# Nanobody variants against a Bacillaceae LysM domain-containing protein

The target is a LysM domain-containing protein from Bacillaceae, possibly a single domain of it.

Target sequence: MVVIVVEQSKHVLRAYKIKRGDTVCSIAREFNISIISILKVNQHKNPKQLTIGDTLAVPMEELA

Starting nanobody (VHH) binder, numbered sequentially rather than by an antibody scheme: QLQLVESGGGLVQAGGSMRLSCAASGTSKIAAMGWHRQAPGKQRELVARIDDKGTYYDDSVKGRFTISRDNTKNTVYLQMNSLKVEDTAVYYCAATVYDPDDPLILYEYWGQGTQVTVSS

Folding the sequences together gives this model.
């Protein structure tokens, strides 16, 4: 049997702990990244109701 | 490194059922697993996700799709019932894993995708 190894694509993210007063906008500004890029990796969360102490994934680089 | 091995796609009649599987191989600590789909001409969108805090489903699949995880095998399943033509898409398995040395770093891995076609 011939096994063909297929490269898996991956993205590097920061596990950012949400602080009081954070918004997706303020976090995007802090890391110099678009709001859209943050939303793309957090589609299971409500961006208008961030929970303090929860983890938000923040891309290390702007997503294309 | 992590590899995701997808299985289970194909052709199914509307109203039918299909089960997708995604096995993660490697020694990585997995934070979450899930499924996204991309229909022709549309953006890739989250369908279902499972982590230690629970499950998430897109509104379009609630009550029809069920995500589950076998933690002993690092495998996630998507049971798709009452399939509609609108469910036709390429389904991608995704996993979020912790860096082994730095818990503030996550990696998001993607599978190659599997076609699901629902015929009327």
């Amino acid at each position: 049997m011939v096994v063909i190894v297929v490269e898996q694509s991956k993205h590097v993210l920061r596990a950012y702990k949400i602080k009081r007063g954070d918004t997706v906008c303020s976090i995007a500004r802090e890391f110099n990244i678009s709001i859209i890029s943050i939303l793309k990796v957090n589609q299971h969360k409500n961006p208008k109701q961030l929970t303090i102490g929860d983890t938000l994934a923040v891309p290390m680089e702007e997503l294309a | 490194q992590l590899q995701l091995v997808e299985s289970g796609g194909g052709l199914v009649q509307a109203g039918g059922s299909m089960r997708l599987s995604c096995a993660a191989s490697g020694t990585s600590k997995i934070a979450a697993m899930g499924w996204h789909r991309q229909a022709p001409g549309k953006q890739r969108e989250l369908v279902a996700r499972i982590d230690d805090k629970g499950t998430y489903y897109d509104d379009s699949v609630k009550g029809r799709f069920t995500i589950s995880r076998d933690n002993t095998k690092n495998t996630v399943y998507l049971q798709m019932n009452s399939l509609k033509v609108e469910d036709t898409a390429v389904y991608y398995c995704a996993a979020t894993v912790y860096d082994p040395d730095d818990p503030l770093i996550l990696y998001e891995y993607w599978g190659q995708g599997t076609q699901v076609t629902v015929s009327s």

All structures and binding effects here are model predictions, so experiments might show something different.

## 1. Y109Q

Variant Y109Q gives a loss of predicted affinity, and the starting design remains the reference. In the binder's CDR3, Y109 rests against target K10, whereas glutamine finds no steady partner. Backbone hydrogen bonds also disappear from binder L4, L46 and W110 to target Q8, Q43 and S9, respectively, although binder E108 gains packing against target L13. The aromatic ring may help seat the wider interface.

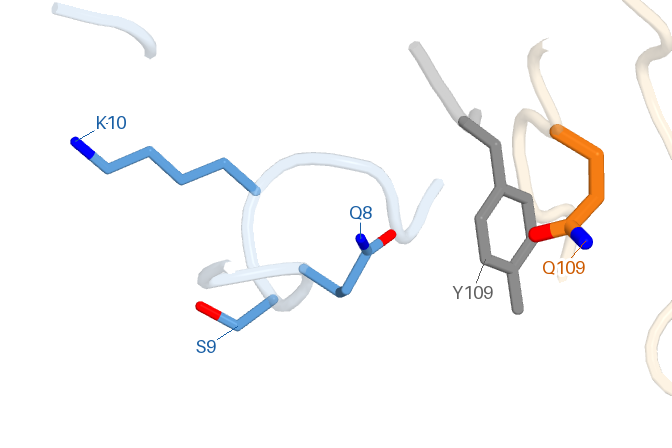
Close-up of Y109Q, with the old side chain in gray, the new one in orange, and target Q8, S9 and K10 in blue. Each close-up shows one of several predicted models, with close polar atoms joined by dashes; some don't hold up in repeat predictions, and the text doesn't count them.

## 2. R49S

With R49S, the binder is expected to bind far less tightly, so the change is dropped. R49, in the binder's CDR2, both hydrogen-bonds to target H44 and lies against it. The serine variant cannot be placed reliably on the target. Serine can form hydrogen bonds, but it probably lacks the reach and broad surface that arginine offers the histidine ring.

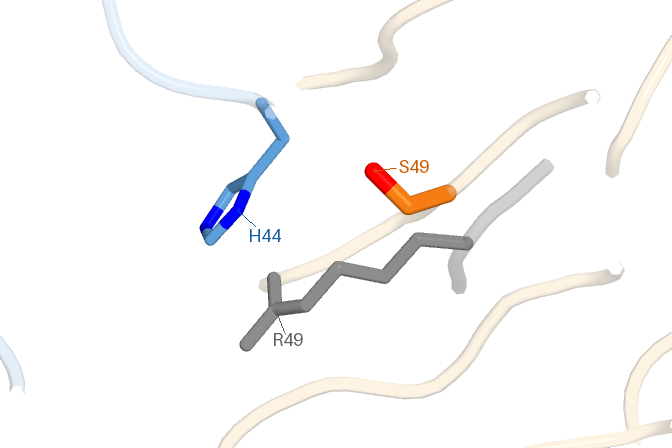
The R49S change beside target H44.

## 3. L104D

Under the L104D variant, interaction with the target is predicted to be favoured, and this design becomes the reference. Leucine and aspartate at this CDR3 position make the same backbone-to-backbone hydrogen bond with target A15. The change replaces a hydrophobic side chain with a small charged one, but the contacts do not explain the gain.

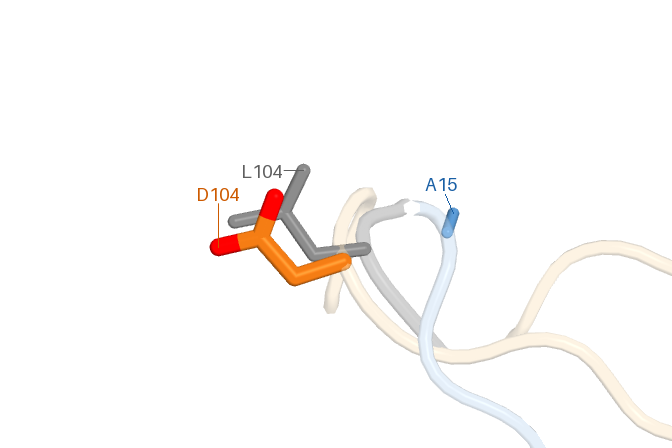
The L104D change beside target A15.

## 4. R49I

For the R49I variant, the computed strength of binding shrinks sharply, and the reference keeps its arginine. Where binder R49 packs and hydrogen-bonds with target H44, isoleucine yields no dependable binding arrangement. It has more hydrophobic bulk than serine but no polar group, which suggests that bulk alone cannot substitute at this CDR2 site.

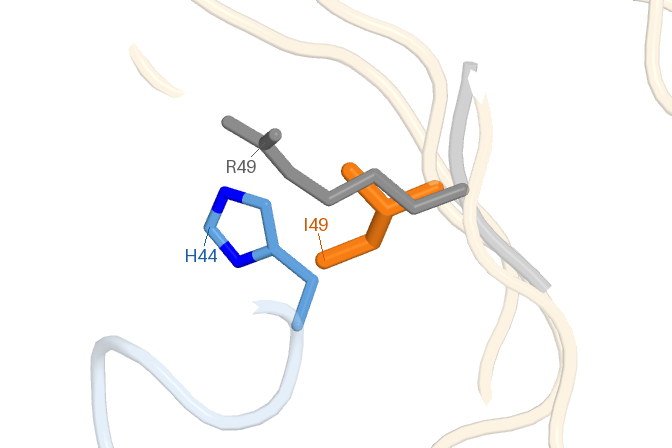
Close-up of R49I with target H44.

## 5. R49P

Variant R49P brings a large loss of predicted affinity and is set aside. Again the modelled complex is too uncertain to assign new contacts. Proline cannot reproduce the arginine's hydrogen bond to target H44 and may also distort the binder's backbone. Since serine, isoleucine and proline all fare so poorly, removal of the arginine is the likeliest common cause.

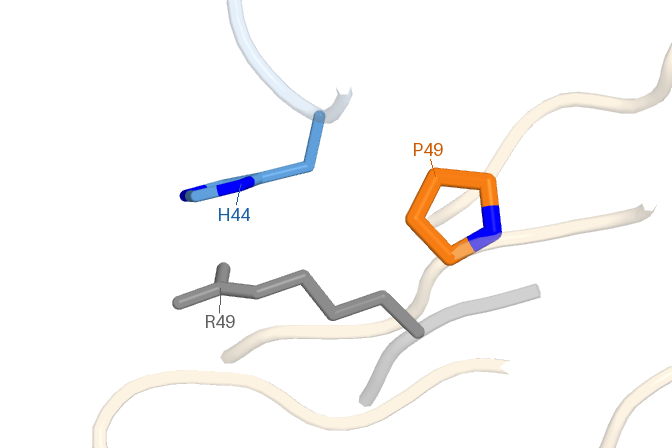
The R49P change shown with target H44.

## 6. E108L

With E108L, the binder is expected to bind more tightly, and the change joins L104D in the reference. In CDR3, binder E108 pairs its backbone with that of target H11 and makes a further hydrogen bond to the same residue. Leucine keeps the backbone pairing and exchanges the other bond for packing against target H11 and L13. Nonpolar contact with the histidine and its hydrophobic neighbour appears to be worth more than the polar interaction it replaces.

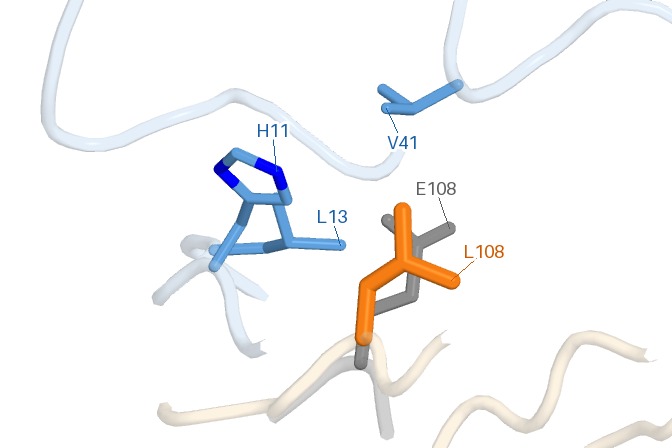
The E108L change among target H11, L13 and V41.

## 7. P103Y

Under the P103Y variant, the modelled interaction is essentially unaffected, so the reference stands. Proline at this CDR3 position only grazes target A15, and the much larger tyrosine does no more. Packing between binder Q3 and target Q8 is lost without evident cost. Position 103 seems to lie at the margin of the interface, where a ring has little to engage.

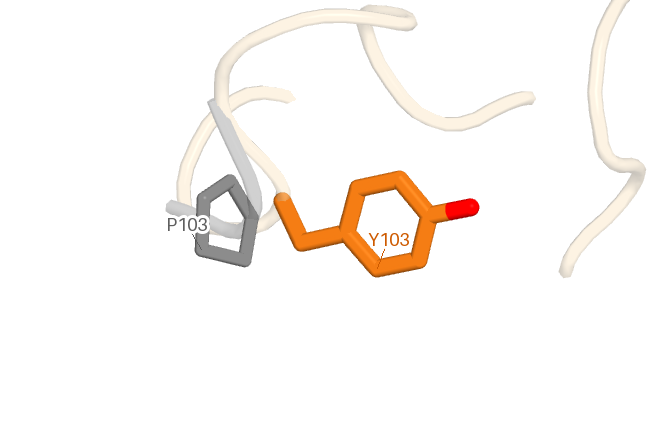
Close-up of P103Y, with no target residue near enough to be drawn.

## 8. L108M

For the L108M variant, the predicted strength of binding shrinks, and leucine is retained. Methionine preserves the backbone hydrogen bond with target H11 and the contact with target L13, but its side chain now lies against target V41 instead of H11. Hydrophobicity alone therefore seems insufficient, and branched leucine may fit against the histidine better than a longer, more flexible chain.

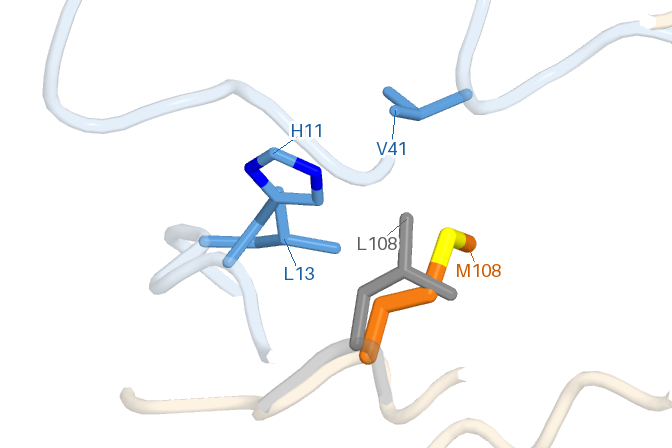
Close-up of L108M with target H11, L13 and V41.

## 9. I105F

Variant I105F leads to a loss of predicted affinity and is not carried forward. In CDR3, binder I105 brushes target V12, L13 and M60, while phenylalanine settles against M60 alone. The firmer contact does not account for the poorer result. One possibility is that the β-branched isoleucine better supports the extended backbone through which its neighbours pair with the target.

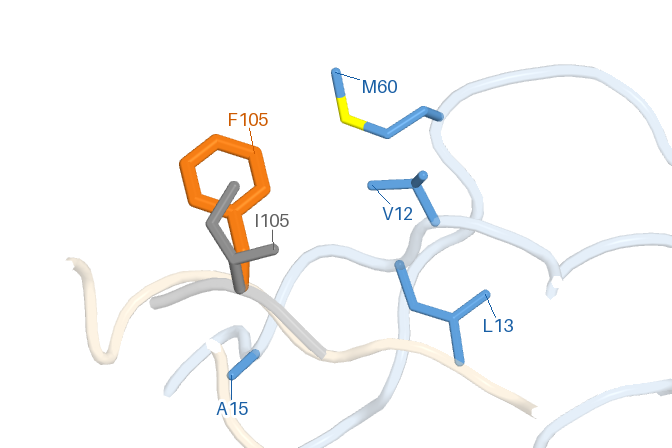
The I105F change with target V12, L13, A15 and M60.

## 10. Y107M

With Y107M, the binder is expected to bind less tightly, leaving the reference unchanged. Y107, in the binder's CDR3, lies across target K10 and V12. Methionine reaches the same residues, but the adjacent binder L108 loses its packing against target L13. A flat, rigid ring plausibly covers the valine and the aliphatic part of the lysine better than a flexible chain does.

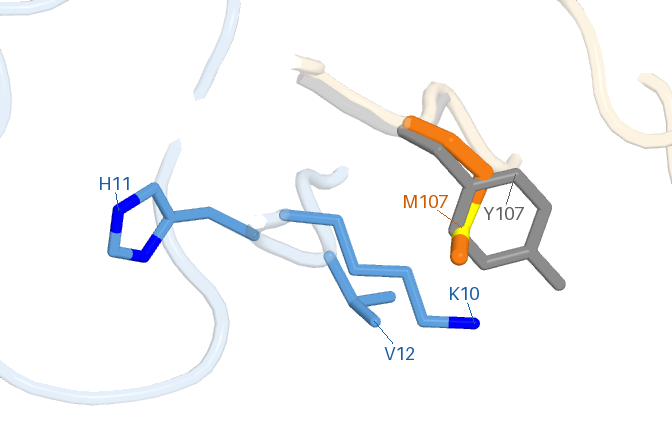
The Y107M change beside target K10, H11 and V12.

## 11. A31F

Under the A31F variant, interaction with the target is predicted to be favoured, and the reference now carries A31F, L104D and E108L. Alanine at this CDR1 position has no lasting contact with the target, whereas phenylalanine reaches T55 on a target strand and packs against it. The added surface probably explains the gain, which comes despite the loss of the backbone hydrogen bond between binder W110 and target S9.

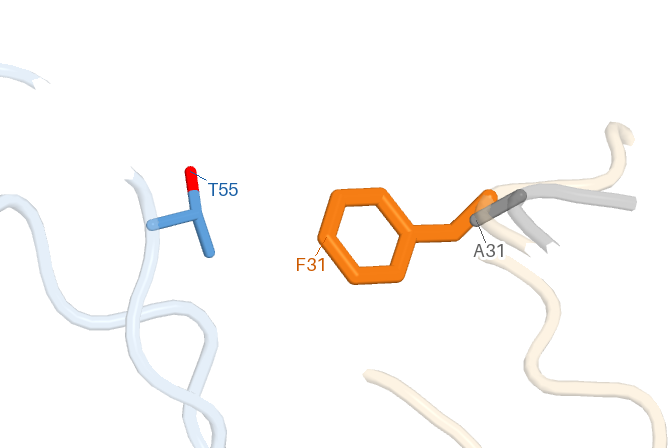
Close-up of A31F with target T55.

## 12. Y107M

For the Y107M variant, now made in the binder carrying F31, the computed strength of binding shrinks, and tyrosine stays. Here methionine only skims target K10 and H11, in place of the tyrosine's packing against target K10 and V12. Its contacts differ between the two backgrounds while the outcome agrees, which supports a preference for the aromatic side chain.

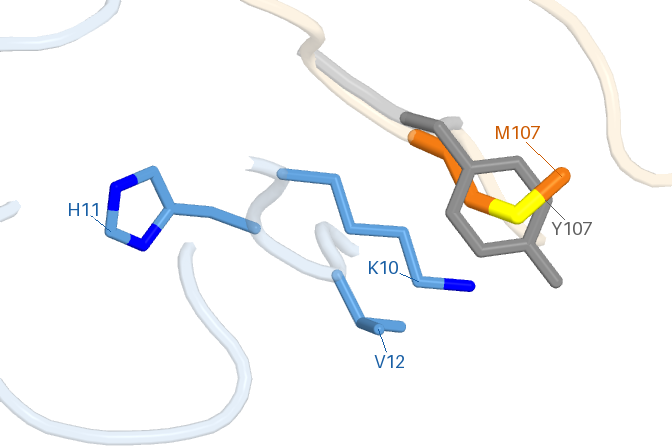
Y107M in the F31 binder, shown with target K10, H11 and V12.

## 13. D104E

Variant D104E leaves predicted affinity about level, and the reference keeps aspartate. Glutamate retains the negative charge, adds a methylene group and makes the same main-chain hydrogen bond with target A15. Neither side chain has a steady partner on the target, which may be why the extra length matters so little.

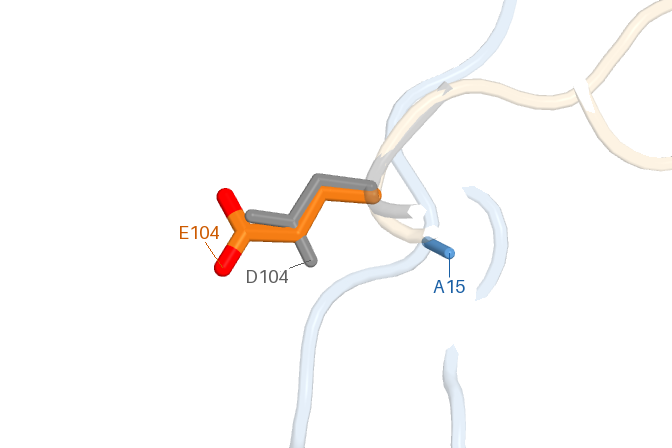
The D104E change next to target A15.

## 14. D104V

With D104V, the binder is expected to bind about as tightly as before, so aspartate again remains. The backbone hydrogen bond with target A15 persists. Because valine is uncharged and hydrophobic, the earlier gain from L104D is hard to attribute to charge or polarity. It more likely reflects a drawback particular to leucine that the contacts do not reveal.

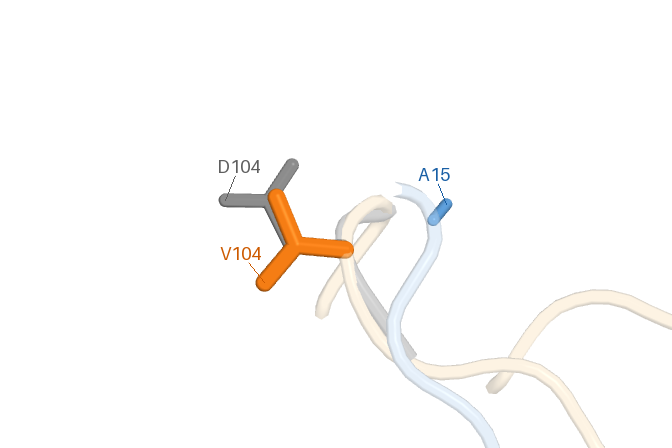
Close-up of D104V with target A15.

## 15. A32Y

Under the A32Y variant, the modelled interaction is strongly disfavoured, and the change is dropped. Binder A32, in CDR1, has no steady target contact. Tyrosine makes only glancing contact with target V41, while binder W110 regains its backbone hydrogen bond with target S9. These contacts leave so large a loss unexplained, though the bulky ring may crowd the binder's own loops.

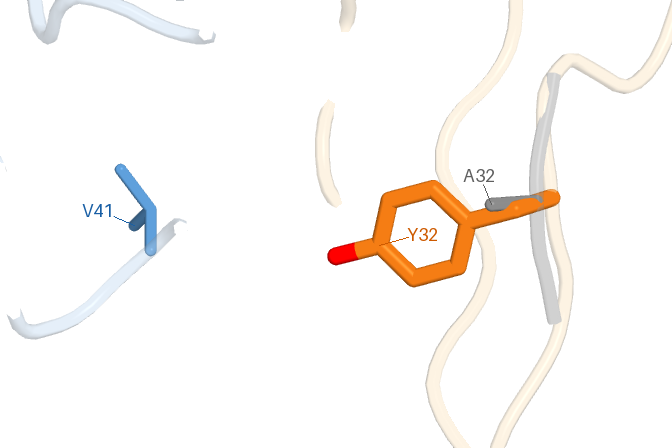
The A32Y change near target V41.

## 16. Y107R

For the Y107R variant, the predicted strength of binding falls, and the reference is kept. The tyrosine's packing against target K10 and V12 gives way to marginal contact with target H11 and V12. Binder Y109 also loses its hold on target K10, although binder K53 gains packing against target D54. As with methionine, the missing ring is a likely cause, and a positive charge near the target lysine may add to the cost.

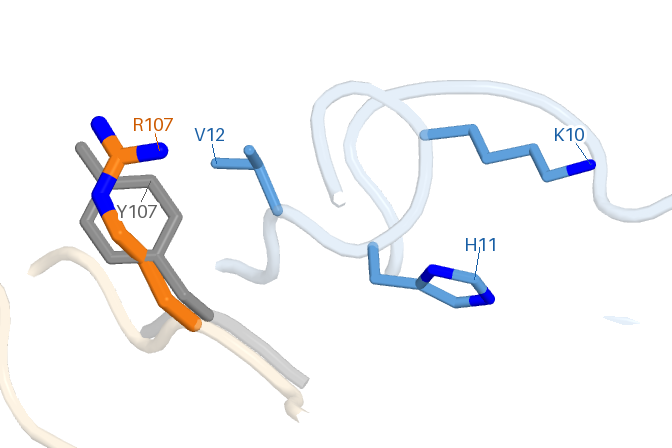
Close-up of Y107R with target K10, H11 and V12.

## 17. F31Y

Variant F31Y shows approximate parity in predicted affinity, and phenylalanine stays in the reference. Both rings rest against target T55. The added hydroxyl makes no new steady contact, suggesting that the shared aromatic surface is what counts at this CDR1 position.

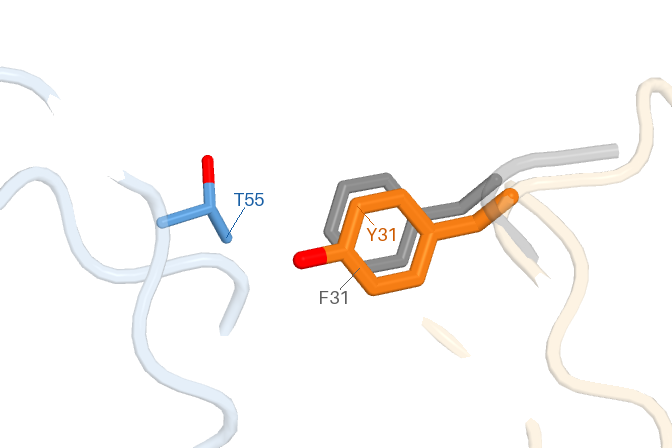
The F31Y change beside target T55.

## 18. L108G

With L108G, the binder is expected to bind far less tightly, so leucine is retained. Glycine keeps the backbone pairing with target H11 and even adds a backbone hydrogen bond to it, but has no side chain to pack there. Glutamate, methionine and glycine all lack the leucine's packing against H11 and all fare worse, which points to that contact as important. Glycine may also loosen the CDR3 backbone.

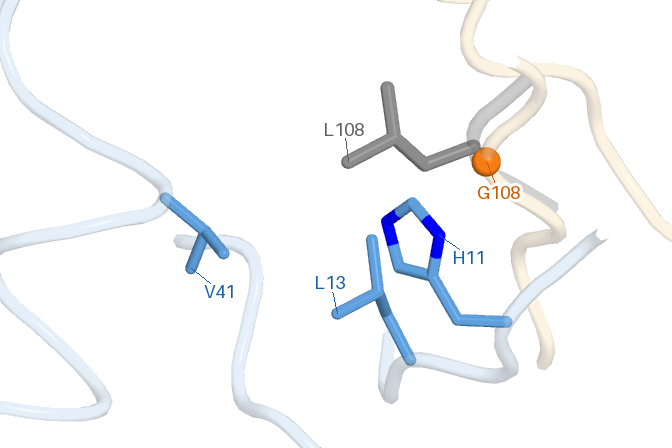
The L108G change with target H11, L13 and V41.

## Final design and target preferences

The best design overall carries A31F, L104D and E108L. It is predicted to bind far better than the starting nanobody, and its interface is modelled with confidence.

Final sequence: QLQLVESGGGLVQAGGSMRLSCAASGTSKIFAMGWHRQAPGKQRELVARIDDKGTYYDDSVKGRFTISRDNTKNTVYLQMNSLKVEDTAVYYCAATVYDPDDPDILYLYWGQGTQVTVSS

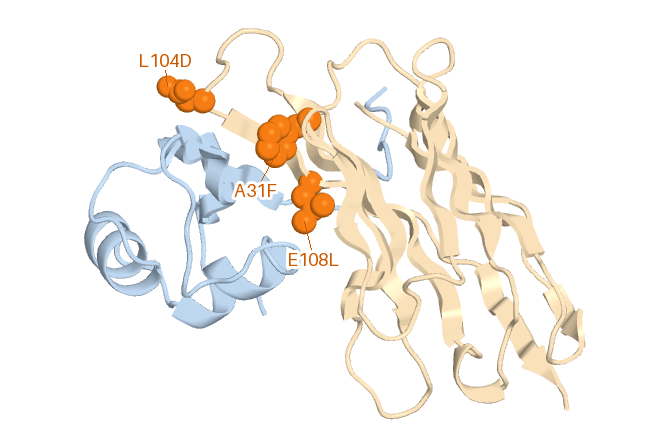
The whole final complex, with the target in pale blue, the binder in pale orange, and the side chains changed by A31F, L104D and E108L as orange spheres.

The predictions favour a CDR3 that runs alongside a target strand, with binder residues 104, 106 and 108 pairing through their backbones with target A15, L13 and H11, respectively. Nonpolar and aromatic side chains cover this pairing: binder L106 lies against target L13 and A15, binder L108 against target H11, binder Y107 against target K10 and V12, and binder Y109 against target K10. Among the residues tried, leucine is preferred at 108 and tyrosine at 107 and 109.

A second patch centres on target H44, which is contacted by binder L46, R49 and Y56, and no tested replacement for the arginine is tolerated. Binder K53 forms a salt bridge with target D54, and framework residues L46 and W110 make backbone hydrogen bonds to target Q43 and Q8, although no variant tests these positions. At binder position 31, the predictions favour an aromatic ring against target T55, with phenylalanine and tyrosine serving about equally.

Elsewhere in the binder, position 103 accepts proline or tyrosine, and position 104 accepts aspartate, glutamate or valine in preference to leucine. Extra bulk is not a general benefit, since phenylalanine at 105 lowers predicted affinity. The changes most to be avoided, by these predictions, are replacing R49, placing tyrosine at 32 and removing the side chain at 108.